Student: The target is a Retrotransposon gag domain-containing protein from Spirodela intermedia: MAMKNYYIPNSFQRASNIRVPLAPNVKFEINPGIFQILPNFHGLPLEEPHQHLEKFHMVCDLVNLPHVTPEIIKMKLFPHTLRDKASHWLSTLDRELTSWKDVEQAFLRKFYPLGKTQNMRKYI

The starting design is a 64-residue minibinder: SDEDAESLENLIDYIKSLIKRLPKLIENLKKGGGNDPETIKQIKKMIKKLRKYYKKFLKKLKQQ

Backbone model:
């Protein structure tokens, strides 16, 4: 990857359904170490979405950008953590996500399978 | 609980892998001749913060 200073243009939002409320002239420049250490989530059954979010939140805490809120950082970086089925899910949503809470809830609704929350062992 | 401990162990393992990987990134940036001293400084700060997270989460795991 050749992102010197790892600038993510404001227009990048058009490639995903996450709408980021960032002023057009505010630069979102990320050091290259952040992209090297972002976790990856593919949407596989054995991948635990809460663990993905925990790792993601920790990496976002390492980002310190003046005039950029933690919410904006999460919304800008989250699409970069998604691969394969998870990336496809985000690109094919039939609605825009306009807050981090919206993104987190949509992600968990899609990938937190019933078996993790229903105690299926007890039922069977 | 066992699930909380497993989740915390997974996060700790992840942090350990990052602390191992980031110094290599600094080496590669220095060798590339196009290094940015400010970028290297920021990555060093990230490593320090990750070490703090490691100690914090390890302590939390031992309290379980």
């Amino acid at each position: 990857m050749a992102m010197k200073n790892y600038y993510i243009p404001n227009s990048f939002q058009r490639a995903s359904n996450i709408r980021v409320p960032l002023a057009p002239n505010v630069k979102f420049e990320i050091n290259p170490g952040i992209f090297q250490i972002l976790p990856n989530f593919h949407g596989l059954p054995l991948e635990e979405p809460h663990q993905h979010l925990e790792k993601f939140h920790m990496v976002c805490d390492l980002v310190n950008l003046p005039h950029v809120t933690p919410e904006i950082i999460k919304m800008k970086l989250f699409p970069h953590t998604l691969r394969d089925k998870a990336s496809h899910w985000l690109s094919t949503l039939d609605r825009e996500l306009t807050s981090w809470k919206d993104v987190e809830q949509a992600f968990l609704r899609k990938f937190y399978p019933l078996g993790k929350t229903q105690n299926m062992r007890k039922y069977i | 609980s066992d699930e909380d401990a497993e989740s915390l162990e997974n996060l700790i393992d992840y942090i350990k892998s990052l602390i191992k990987r980031l110094p290599k990134l600094i080496e590669n940036l220095k060798k590339g001749g196009g290094n940015d001293p400010e970028t290297i400084k920021q990555i060093k700060k990230m490593i320090k913060k990750l070490r703090k997270y490691y100690k914090k989460f390890l302590k939390k795991l031992k309290q379980q």

Where do they meet?

Tutor: The binder's two helices lie across a mostly helical site. Target I34, I37, M58, V59 and L62 offer hydrophobic surface, alongside polar Q36, Q51, E54, K55 and D61. All structures and binding effects here are computed predictions, not measurements.

Student: What happens with binder mutations Y14->D and L25->F?

Tutor: Y14 rests against target P39, K55, M58 and V59 and hydrogen-bonds to the I37 backbone; L25 touches target Q36. Predicted affinity falls sharply, and no reliable pose emerges. Burying a charge in place of a ring is the likely problem, though the mutations aren't separated. The starting design remains the parent.

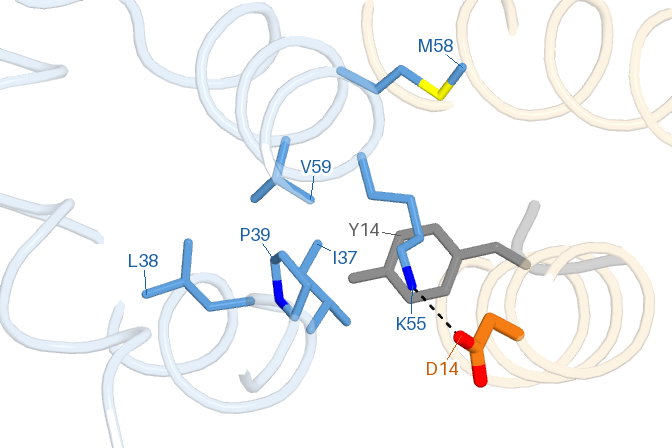
Y14->D near target I37, P39, K55 and V59, with the old side chain gray, the new one orange and target residues blue. Here and below, any dashes link polar atoms that lie close in one sampled model; the description keeps to bonds found in a majority of the models.

Student: What about D36->N with Y53->E?

Tutor: Binder D36, in a loop, has no steady target contact, while Y53 leans on target M58. The modelled interface deteriorates. Neither replacement holds on to the target, and binder Y14 also loses M58, suggesting that the Y53 ring supports nearby packing.

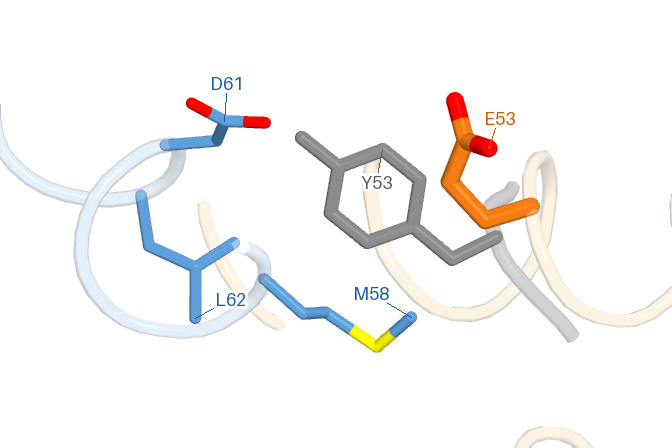
Y53->E beside target M58, D61 and L62.

Student: And L18->V, L25->S and Y53->S?

Tutor: The old residues touch target I37, Q36 and M58, respectively. Predicted affinity falls. V18 still reaches I37 and S25 hydrogen-bonds to Q36, but S53 loses contact, again pointing to the missing ring.

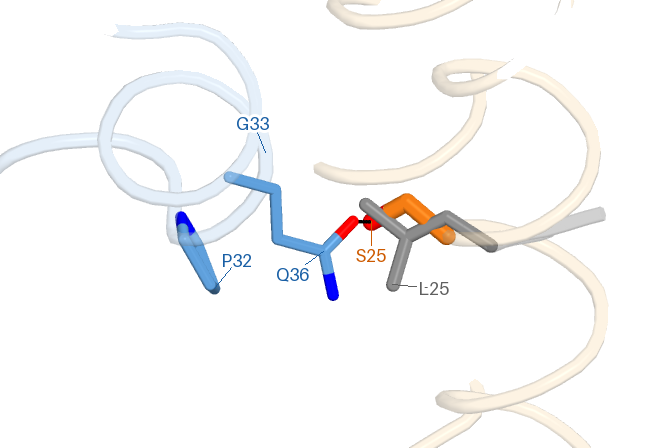
L25->S with target P32, G33 and Q36.

Student: How do M46->R and Y53->L fare?

Tutor: M46 nestles against target I34 and L62, and Y53 against target M58. The modelled interface deteriorates severely, leaving no dependable pose. Arginine's charge probably suits that hydrophobic patch poorly, and losing Y53 may add to the cost.

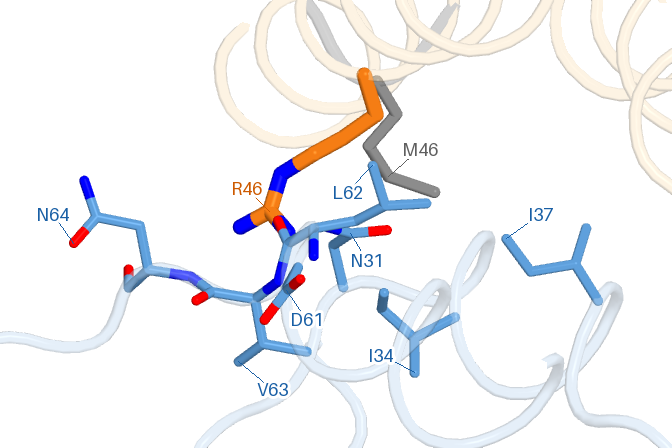
M46->R, laid onto the earlier design's pose, near target I34, I37 and L62.

Student: What do L11->M and Y14->F do?

Tutor: L11 touches target K55, while Y14 has its hydrogen bond to target I37 and its packing around P39 and V59. Predicted affinity rises, and this candidate becomes the parent. M11 spreads over target Q51, E54, K55 and M58; F14 keeps P39, K55 and V59 without the hydrogen bond. Binder F57 also gains target M58, and K49 forms a salt bridge with target D61. Flexible methionine may fit better, and the hydroxyl seems dispensable, but neither mutation earns the credit alone.

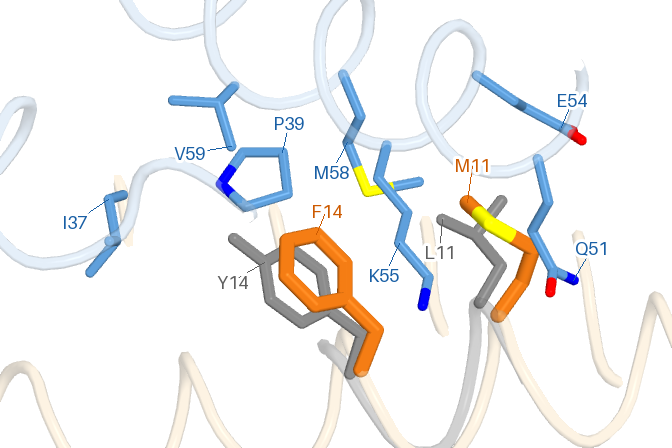
Y14->F and L11->M among target P39, Q51, E54, K55, M58 and V59.

Student: What about L18->A, R21->K and F57->Y?

Tutor: L18 touches target I37, R21 hydrogen-bonds to the backbone of target Q36, and F57 lies against target E54 and M58. The modelled interface improves, so all three carry forward into a new parent. A18 retains I37, K21 rests against Q36, and Y57 adds a hydrogen bond to E54, though the K49 salt bridge goes. Binder L22 and M46 now reach target G33, so perhaps the smaller alanine lets the helices settle closer.

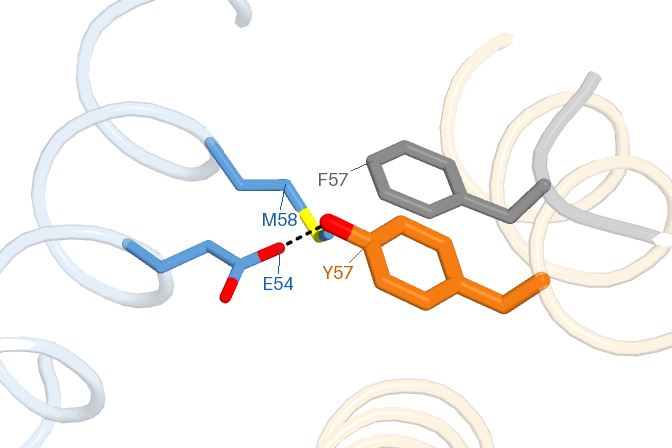
F57->Y beside target E54 and M58.

Student: And T39->S with M46->Y?

Tutor: T39 touches target P32 and makes a backbone hydrogen bond to N31; M46 covers target G33, I34 and L62. Predicted affinity is about the same, so the parent stays. S39 adds a hydrogen bond to N31, and Y46 meets N31, I34 and L62. A large uncharged ring can apparently stand in for methionine.

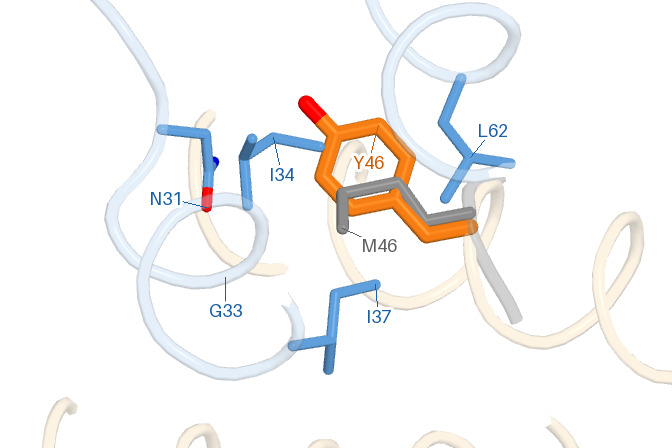
M46->Y near target N31, G33, I34 and L62.

Student: How does a candidate with I15->L, D36->L and L50->A do?

Tutor: I15 touches target M58, L50 touches target L62, and D36 has no steady partner. Here predicted affinity falls. L15 keeps M58 and L36 stays unengaged, but A50 only grazes L62. Lost hydrophobic bulk at position 50 is a plausible cause.

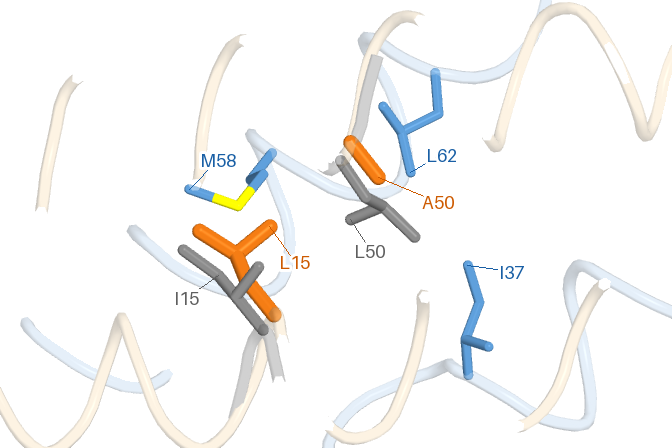
L50->A and I15->L with target I37, M58 and L62.

Student: What about E3->R, I15->A and A18->G?

Tutor: E3 makes no lasting contact; I15 and A18 meet target M58 and I37. The modelled interface holds roughly level, and the parent is kept. R3 stays free, while A15 and G18 scarcely reach their partners. Binder F14 and L50 pick up M58, which may compensate.

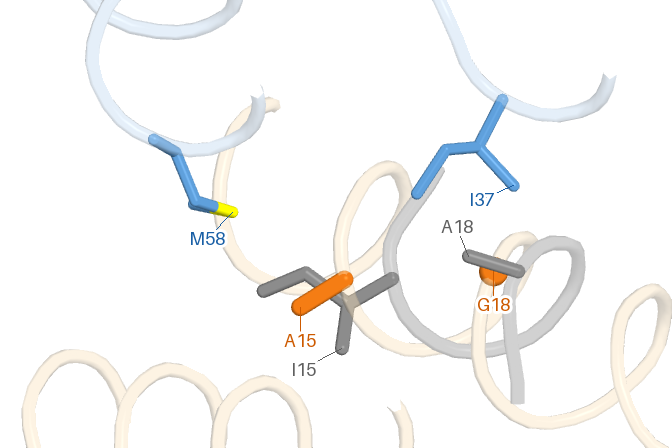
I15->A and A18->G beside target I37 and M58.

Student: And N10->W, M46->V and Y53->D?

Tutor: N10 touches target Q51 and hydrogen-bonds to K55. M46 covers the patch around target I34, and Y53 lies on target M58 while hydrogen-bonding to D61. Predicted affinity falls steeply, with no trustworthy pose. Aspartate may repel D61, valine may be too short, or tryptophan too bulky.

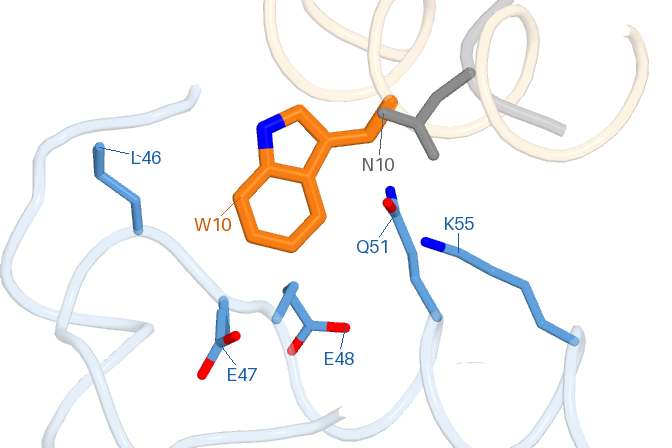
N10->W near target E47, E48, Q51 and K55.

Student: What comes of E3->Y with N10->Q?

Tutor: E3 is unengaged, and N10 spans target Q51 and K55. Predicted affinity hardly moves, leaving the parent in place. Y3 reaches target N119, while Q10 keeps Q51 but drops the K55 hydrogen bond, which may contribute little.

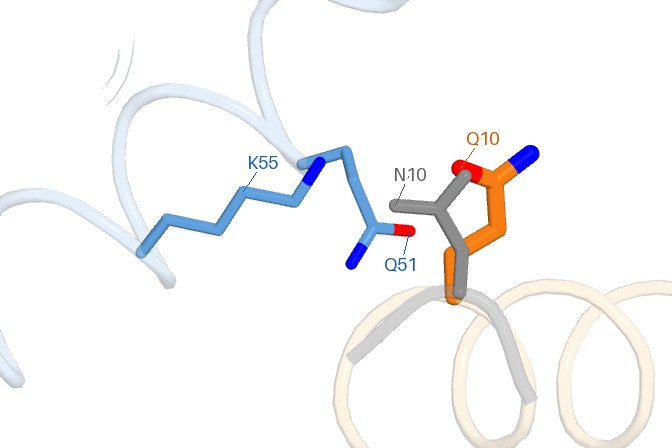
N10->Q with target Q51 and K55.

Student: How about A18->L and Y57->N?

Tutor: A18 touches target I37; Y57 lies against target E54 and M58, hydrogen-bonding to the former. The modelled interface deteriorates. L18 still meets I37, but N57 loses contact, and binder L22 and T39 slip off target G33 and P32. Both the missing ring and renewed bulk at 18 could matter.

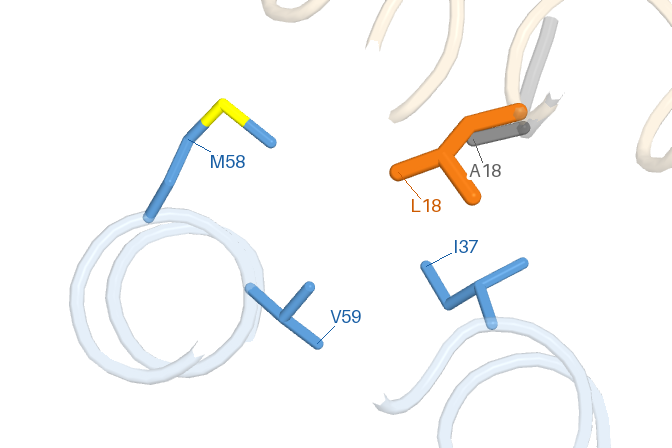
A18->L near target I37, M58 and V59.

Student: And D2->E, N10->L and N28->D?

Tutor: Of these, only N10 steadily contacts the target, at Q51 and K55. Predicted affinity is essentially unchanged, and the parent stands. L10 touches Q51, while E2 and D28 remain unengaged. Again the K55 hydrogen bond looks optional.

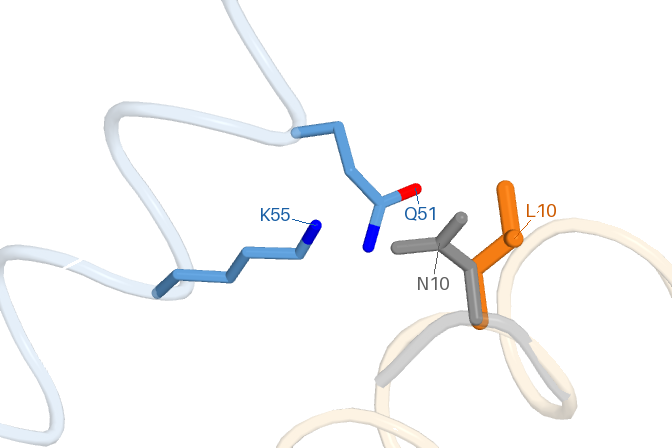
N10->L beside target Q51 and K55.

Student: What happens with M11->E, I15->F and L22->W?

Tutor: M11 touches target E54 and K55, I15 target M58, and L22 target G33 and I37. The modelled interface deteriorates drastically, and the binder can't be placed with confidence. Glutamate might repel E54, and two large rings might crowd the site.

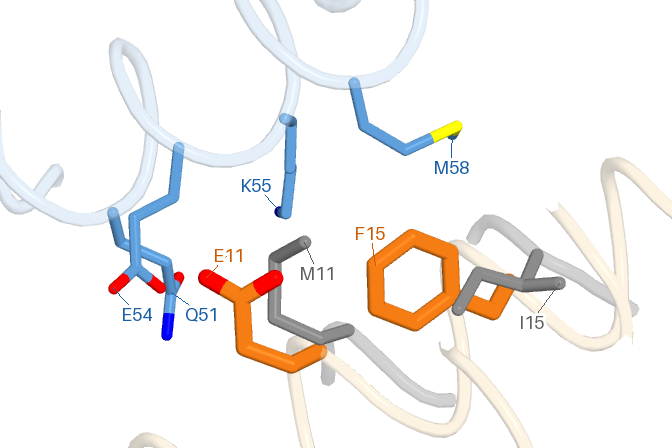
M11->E and I15->F among target Q51, E54, K55 and M58.

Student: What about L25->Y with G32->W?

Tutor: In this parent L25 touches target P32, while binder G32 has no steady partner. Predicted affinity stays about level, so neither is adopted. Y25 extends over target P32, G33 and Q36, and W32 stays free. The contacts don't explain why extra packing brings no gain.

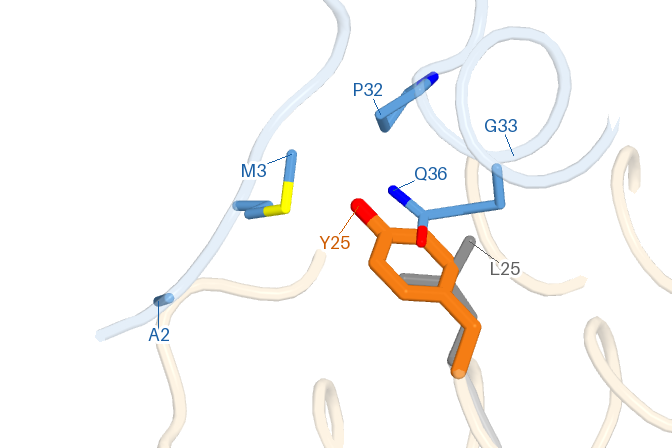
L25->Y near target P32, G33 and Q36.

Student: And M11->L, F14->I and K21->E?

Tutor: M11 meets target E54 and K55, F14 covers target P39, K55 and V59, and K21 touches target Q36. There is a large fall in predicted affinity. L11 touches E54 and M58, I14 retains only K55, and E21 just brushes Q36. Binder S7 also loses its hydrogen bonds to target Q51. Removing the ring at 14 is a likely contributor.

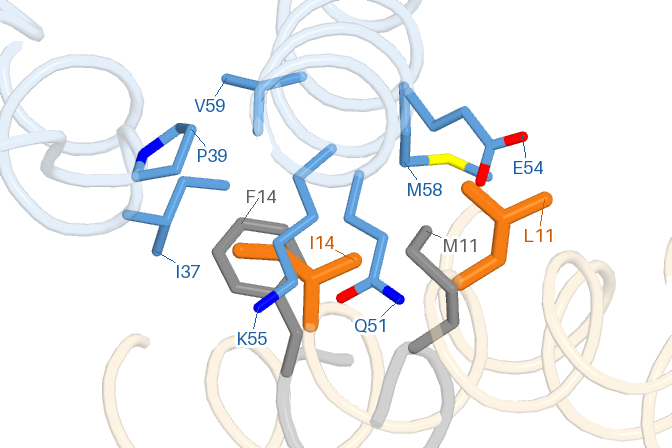
F14->I and M11->L with target P39, E54, K55, M58 and V59.

Student: How do I43->V, L50->M and Y57->I fare?

Tutor: I43 touches target N31, L50 target L62, and Y57 target E54 and M58. The modelled interface deteriorates. M50 reaches both M58 and L62, but V43 hardly meets N31 and I57 loses contact. As with asparagine at 57, the absent ring may be responsible.

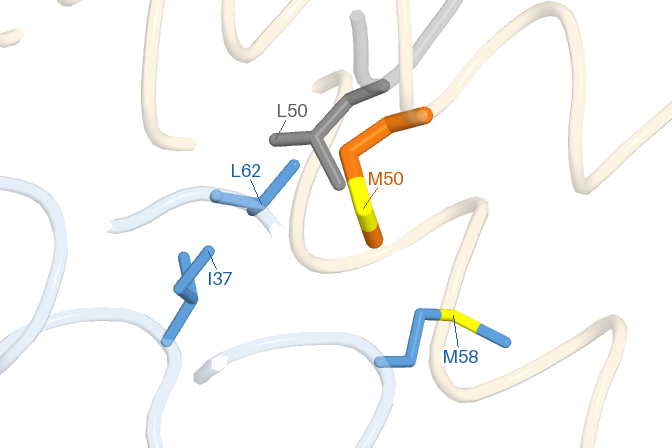
L50->M beside target I37, M58 and L62.

Student: What about E3->D, L25->F and Y57->F?

Tutor: E3 is free, L25 touches target P32, and Y57 has target M58 and its hydrogen bond to E54. Predicted affinity shows little change, and the parent remains. D3 stays free, F25 covers target P32, G33 and Q36, and F57 keeps only M58. This suggests the ring at 57 matters more than its hydroxyl. Tolerance of F25 here also casts more suspicion on Y14->D earlier.

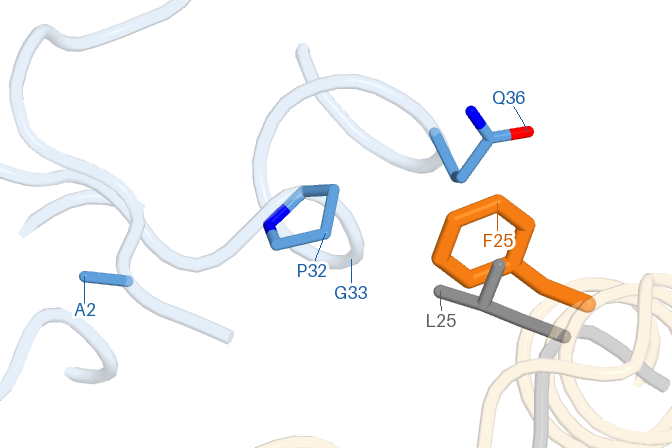
L25->F with target P32, G33 and Q36.

Student: And A18->F, K21->R and K49->L?

Tutor: A18 and K21 touch target I37 and Q36; K49 lies along target L62 and hydrogen-bonds to the D61 backbone. Predicted affinity falls heavily. F18 still touches I37, R21 bonds to the Q36 backbone, and L49 keeps only L62. Binder L22 loses target G33, hinting that bulk at 18 props the surfaces apart, though the lost D61 bond may count too.

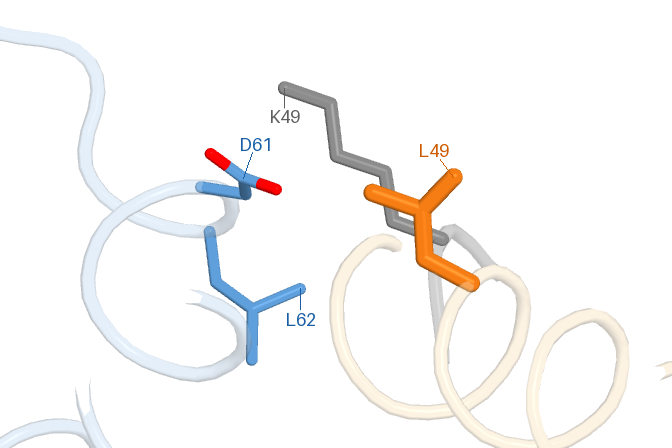
K49->L beside target D61 and L62.

Student: Which candidate is best overall?

Tutor: The one carrying L11->M, Y14->F, L18->A, R21->K and F57->Y. Its modelled interface improves greatly over the start and is predicted with confidence. Its sequence is: SDEDAESLENMIDFIKSAIKKLPKLIENLKKGGGNDPETIKQIKKMIKKLRKYYKKYLKKLKQQ

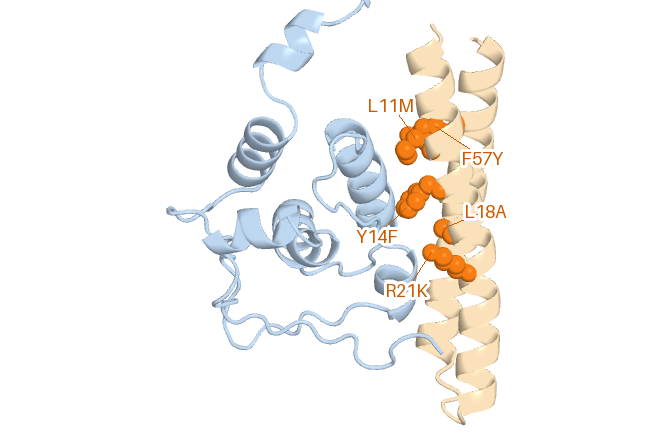
The final complex, with the target pale blue, the binder pale orange and side chains that differ from the start as orange spheres.

Student: So what does this target want from a binder?

Tutor: Since mutations come in groups, each preference is an inference. The predictions favor aromatic rings at binder position 14, against target P39, K55 and V59, and at binder positions 53 and 57, around target M58. They favor methionine at 11 along target E54 and K55, a small residue at 18 facing target I37, and substantial uncharged side chains at 46 and 50 over target L62. Binder K21, L22 and K49 seem worth keeping, while positions 3, 10 and 25 tolerate variety. They disfavor losing any of the three rings, adding bulk at 18, shrinking 50, or putting charge at 11, 14, 46 or 53.